# Mutations in a minibinder against a bacterial DUF2513 protein

The target is a bacterial DUF2513 domain-containing protein. Its binding site combines two helical stretches with nearby loops.

Target sequence: MKLNLDCIRDILLTVEDNTDFSTYMSYDVGESSYDLLTKYSDSEILYHIKQCELSGLITKVSWYLNGSCTILDLSPYGHQFLADIRSDSNWNKTKSIAKNIGSSSLTTVKEIATNVITELIKSQF

Starting binder sequence: SLAGMSPEEQREVLRPLLEERLAKLHESRAKAKKRMVELEAEIAAGIDVERNRFKLGEDQEFLPWVERQIAEVQAMYDAL

A model of the two together, with the target as the first chain:
Amino acid sequence: MKLNLDCIRDILLTVEDNTDFSTYMSYDVGESSYDLLTKYSDSEILYHIKQCELSGLITKVSWYLNGSCTILDLSPYGHQFLADIRSDSNWNKTKSIAKNIGSSSLTTVKEIATNVITELIKSQF
Amino acid sequence: SLAGMSPEEQREVLRPLLEERLAKLHESRAKAKKRMVELEAEIAAGIDVERNRFKLGEDQEFLPWVERQIAEVQAMYDAL
């Protein structure tokens, strides 16, 4: 499945809103309905939850045989990444840079979002 | 694009971006430190000890990284 960066951000926002010090989030196939995720299929959501896990943005993900999962929280890197991309201005720049270099890697997108200002300065100086 | 701007115009575009980035990094650091204090208190009280030790370890790894990011961005801001 092609990486959908907007789905990634919507998942991170949903995890932030549905996890707490004592609370974890569940995604149950065919049952879960989170406001920001209604525009995506279960298959797309679960694929991108896996991408968030593999990239270290969410933590303590448990997968069940039916494809459903639980998510303990955002990782500290996930909190920082979300802080960087919450603004549409920085998010749009991040997506534009990723498109221009032809990367669909979430690792690369994390580096761009963290360093978008640094990379702009380096390209000018 | 910065390429078509004078150095003074480049600085005026970059200044608020670097200020925003620094503010977000400082907020992230403060939030991580607050989580660590809360996790340590829960562990000391015997509440969810294994879960909280895992999360504390994650914040302990994150803190040096965010400190390095702050230092890097601060140096760029100071060089404007």

The 80-residue binder has two helices. Helix 1 runs from target I117 and I121, past D84 and Q80, to F21, while helix 2 covers target L72, D73, P76 and Y77. All structures and binding effects are computed from modeled interfaces, not measured. Each variant is made from the template, the best design so far, and compared with it.

## R21K

The R21K variant is predicted to bind more strongly than the starting design. In helix 1, lysine keeps arginine's salt bridge to target D84 and hydrogen bond to the T114 backbone, but loses packing against T114 and I117. These contacts do not explain the gain. R21K enters the template.

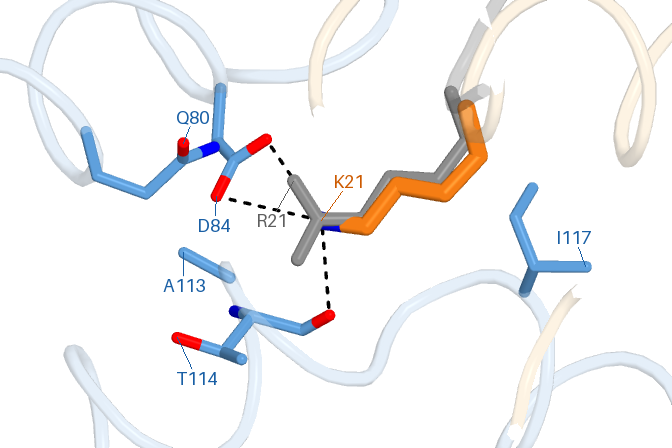
R21K, with the old side chain gray, the new one orange, and target residues including D84, T114 and I117 blue. These views use one predicted model apiece and draw its polar contacts as dashes; the text counts only contacts that most of the models share.

## E61D

Predicted affinity is essentially flat for E61D. In helix 2, glutamate only grazes target Y77, whereas the shorter aspartate hydrogen-bonds to it. The new bond may merely replace one with water. The template keeps E61.

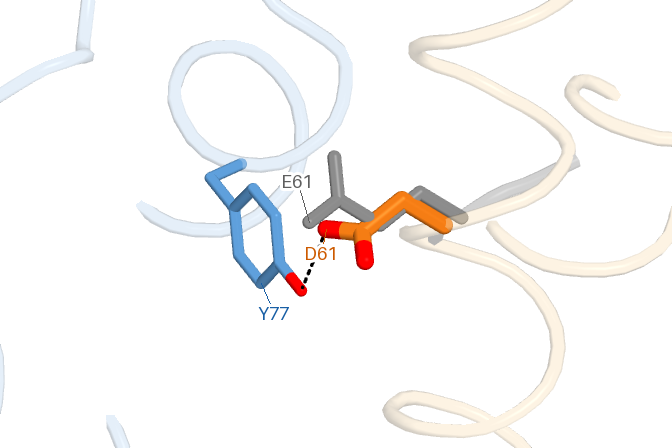
E61D beside target Y77.

## R51V

The modeled complex suggests that R51V leaves binding about the same. This helix 2 position still rests against target L72 but loses its hydrogen bond to the F21 backbone, which therefore appears dispensable. R51 stays.

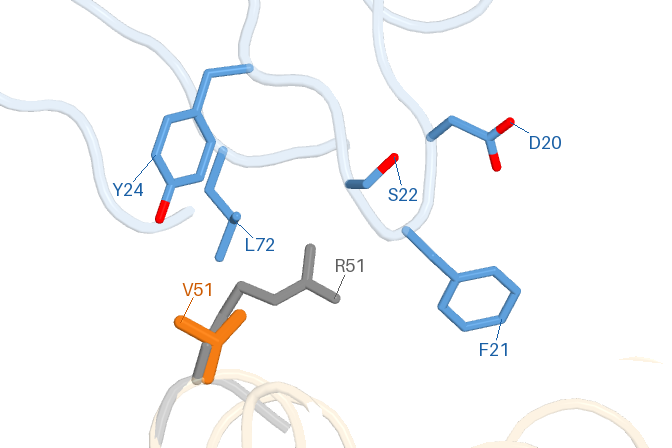
R51V with target F21, Y24 and L72.

## K24Q

K24Q is expected to make the binder hold the target more tightly. The helix 1 lysine only skims the surface, whereas glutamine hydrogen-bonds to target Q80 and packs against A83, so a neutral amide seems to fit better. Binder K21 and M76 also gain packing with target I117 and I121, respectively, and binder A3 gains a backbone hydrogen bond to target Q124. K24Q is carried forward.

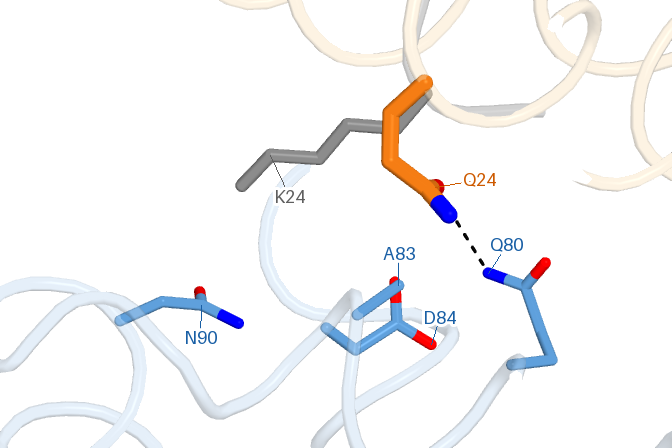
K24Q with target Q80, A83, D84 and N90.

## S1T, K21Y and R51W

Together, S1T, K21Y and R51W greatly reduce predicted binding. The variant cannot be placed reliably, so its contacts are unknown. Tyrosine cannot replace binder K21's salt bridge to target D84, a plausible cause, but the N-terminal change and the bulky tryptophan may contribute. The template is unchanged.

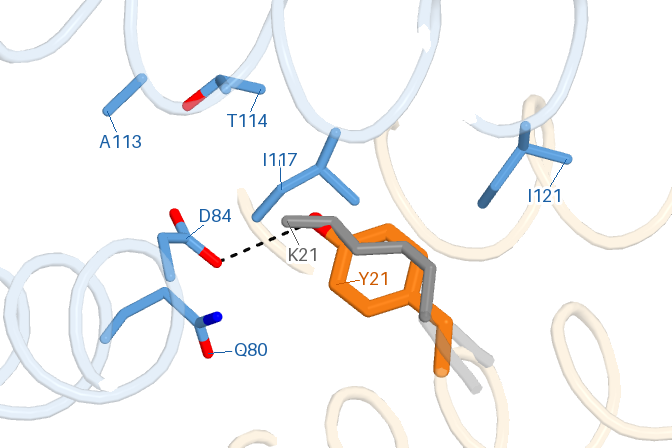
K21Y with target D84, T114 and I117.

## R51F and W65G

The variant carrying R51F and W65G is a far weaker predicted binder than the template. Binder F51 retains target L72 contact without the F21 bond, as valine did. Glycine gives up tryptophan's packing against target Y77, Q80 and T114 and may destabilize helix 2, making it the likelier cause. Nearby contacts also rearrange, and neither mutation is kept.

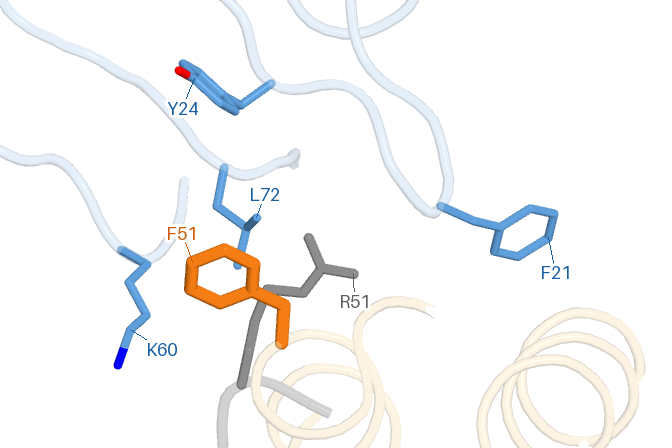
R51F with target F21, K60 and L72.

## E42L

For E42L, computed affinity is about level. Glutamate and leucine both lie against target F21, suggesting that this helix 1 contact does not depend on charge. E42 stays.

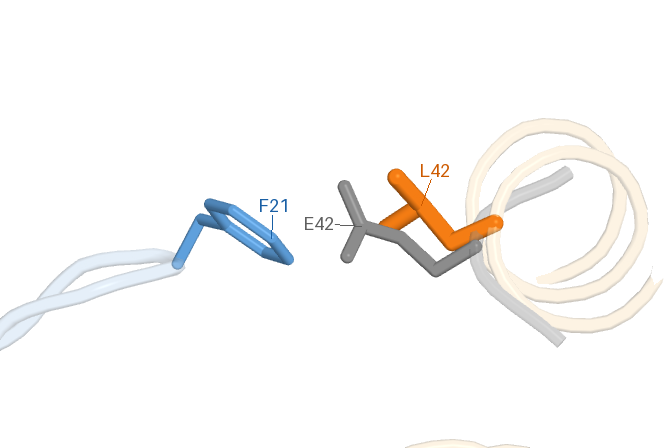
E42L beside target F21.

## E38I, E42F and K55F

Modeling suggests that E38I, E42F and K55F together loosen binding. Binder I38 loses contact with target F21, while F42 keeps it. In helix 2, F55 packs against target K60 and L72 but forfeits the salt bridge to D73. The added hydrophobic surface apparently fails to offset the losses, and the template stands.

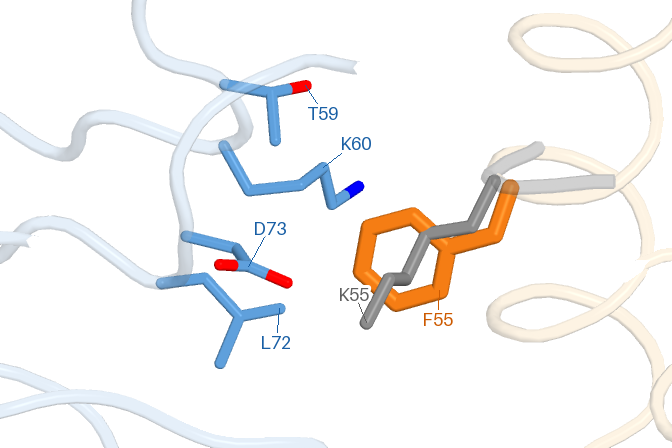
K55F with target K60, L72 and D73.

## K21Q

K21Q is predicted to make the binder hold much less tightly. Glutamine loses the salt bridge to target D84, the hydrogen bond to the T114 backbone and firm contact with I117. This single mutation points to a need for a long, positively charged side chain. K21 stays.

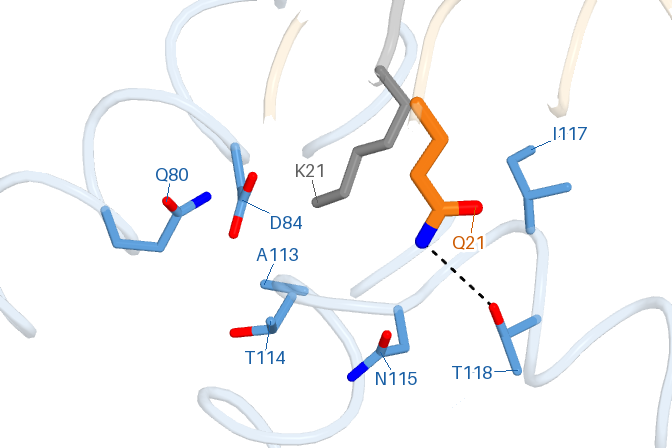
K21Q with target D84, T114 and I117.

## Q24L, E38S and E61F

The combined effect of Q24L, E38S and E61F is to reduce predicted binding. Leucine cannot hydrogen-bond to target Q80 and only brushes A83, and serine no longer holds target F21. Binder F61, like glutamate, hardly meets target Y77. Either helix 1 loss could be responsible, and the set is dropped.

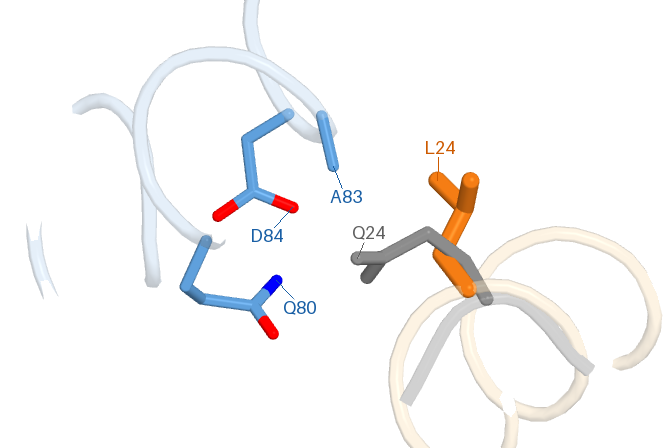
Q24L with target Q80, A83 and D84.

## Q24H and K55S

With Q24H and K55S, the binder is predicted to be far weaker than the template. Histidine keeps contact with target A83 but loses the Q80 hydrogen bond, and serine loses both target L72 packing and the D73 salt bridge. The missing polar interactions probably matter, though their effects cannot be separated. Neither mutation is kept.

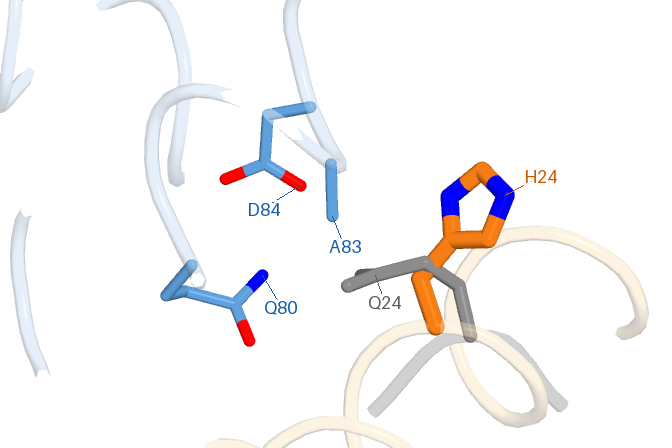
Q24H with target Q80, A83 and D84.

## L18P, F62M and W65N

Computed affinity is sharply down for L18P, F62M and W65N, and no dependable complex emerges. Proline may disrupt helix 1 where leucine met target I117 and I121. The other mutations remove the aromatic rings that covered target P76, Y77, Q80 and T114. The template is retained.

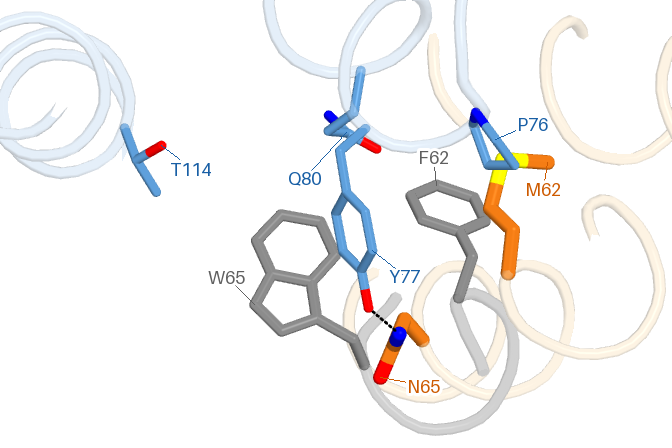
F62M and W65N with target P76, Y77, Q80 and T114.

## S28H

The model indicates that S28H loosens binding. Histidine in helix 1 preserves serine's hydrogen bond to target Q80 and adds packing there, while binder E61 gains a backbone hydrogen bond to target Y77. The contacts leave the decline unexplained. S28 stays.

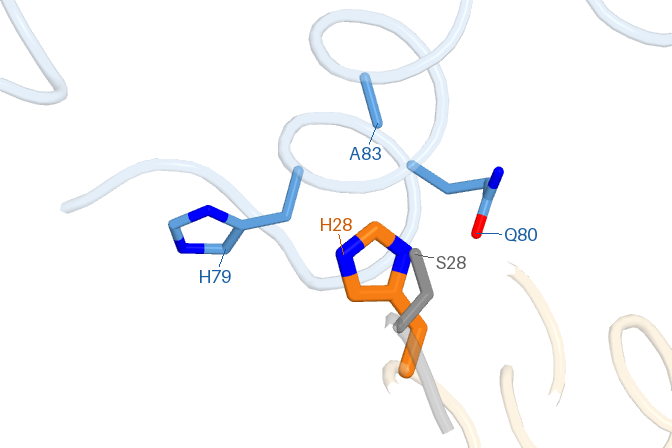
S28H with target H79, Q80 and A83.

## L18R and S28V

L18R with S28V is expected to make the binder attach far less tightly. Arginine keeps target I117 contact but loses I121, bringing a charge to a hydrophobic patch. Valine touches target Q80 but cannot reproduce serine's hydrogen bond. Both changes may be costly, and neither is adopted.

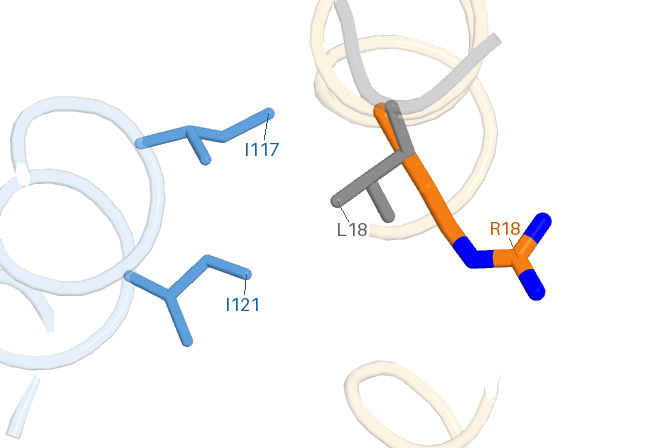
L18R with target I117 and I121.

## L2F

L2F leaves predicted binding much as it was. Either side chain in the binder's N-terminal loop rests on target Q124. Binder A3 loses its backbone hydrogen bond to that residue, apparently at little cost. L2 stays.

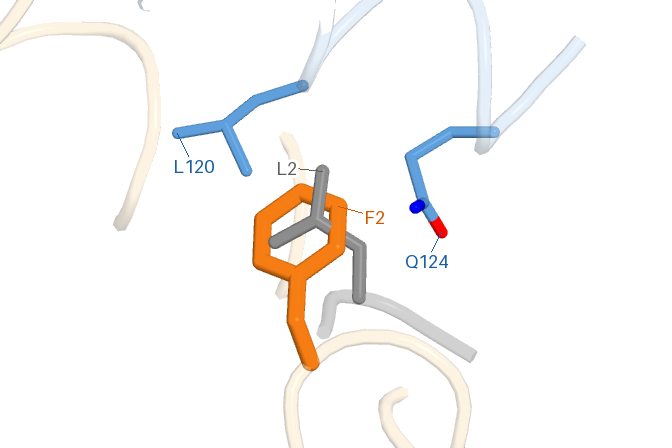
L2F with target L120 and Q124.

## Q10K and E38Q

The variant with Q10K and E38Q is a stronger predicted binder than the template. In helix 1, K10 packs against target F125, which glutamine only grazed, and Q38 maintains contact with target F21. Binder L14 gains target L120 and Q124, and binder E72 forms a salt bridge to target K122, although binder A3 and K21 lose contacts with target Q124 and I117, respectively. A closer fit at the target's C-terminal end may explain the gain. Both mutations are carried forward.

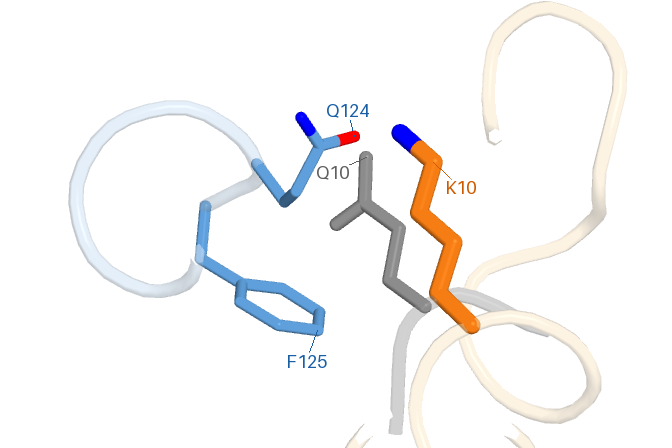
Q10K with target Q124 and F125.

## K21S and L39T

Predicted affinity falls steeply with K21S and L39T, and the binder's placement is uncertain. Serine lacks the charge and reach to pair with target D84 as lysine does, consistent with K21Q. Threonine may also cover target F21 less well than leucine. The template is unchanged.

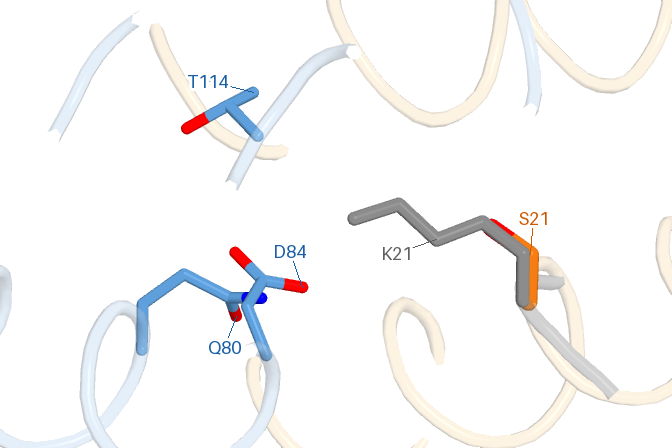
K21S, overlaid on the earlier design's pose, with target Q80, D84 and T114.

## L18A, A32S and E67N

The modeled complex suggests that L18A, A32S and E67N together tighten binding. Alanine largely withdraws from target I117 and I121, and binder positions 32 and 67 have no stable target contact before or after. Binder L80 gains contact with target I121, while binder K10 loses target F125. The smaller residue 18 may let the binder settle differently, but no mutation can be credited alone. All three are kept.

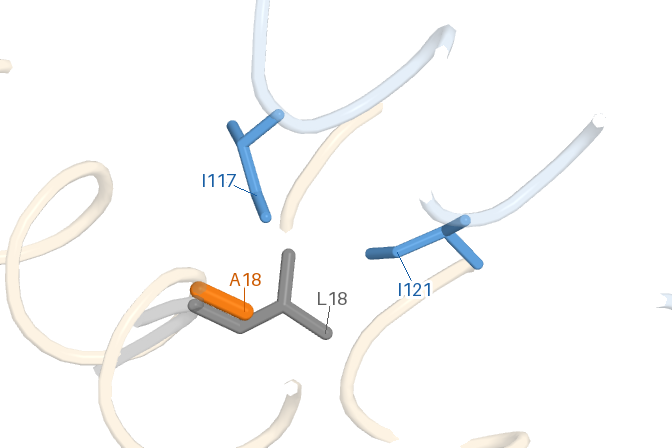
L18A with target I117 and I121.

## The final design and what the target favors

The best design combines Q10K, L18A, R21K, K24Q, A32S, E38Q and E67N. It is predicted to bind far better than the starting design, with a confidently modeled interface.

Final binder sequence: SLAGMSPEEKREVLRPLAEEKLAQLHESRAKSKKRMVQLEAEIAAGIDVERNRFKLGEDQEFLPWVNRQIAEVQAMYDAL

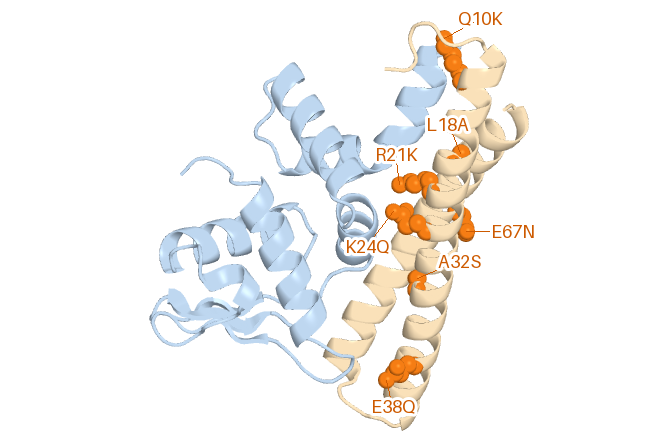
The final complex, with the target pale blue, the binder pale orange and side chains that differ from the start as orange spheres.

The predictions favor a polar center on binder helix 1. The clearest preference is lysine at 21, reaching target D84 and the T114 backbone. Glutamine at 24 hydrogen-bonds to target Q80 and, in the final model, D84, and a small serine at 28 also bonds to Q80.

On helix 2, they favor lysine at 55 for target D73 and aromatic residues at 62 and 65 over target P76, Y77 and Q80, although this evidence comes from combined mutations. In the final model, binder L14, L17, M76 and L80 cover the hydrophobic patch around target I117, I121 and F125. At its edge, binder K10 meets target Q124 and binder E72 pairs with target K122.

Binder positions 2, 42, 51 and 61 tolerate the single mutations tried, without predicted benefit. The predictions argue against neutral residues at 21, histidine at 28, and combinations that remove K55, W65 or the hydrogen bonds to target Q80. Binder position 18 accepts alanine, whereas proline and arginine appear only in variants predicted to be much weaker.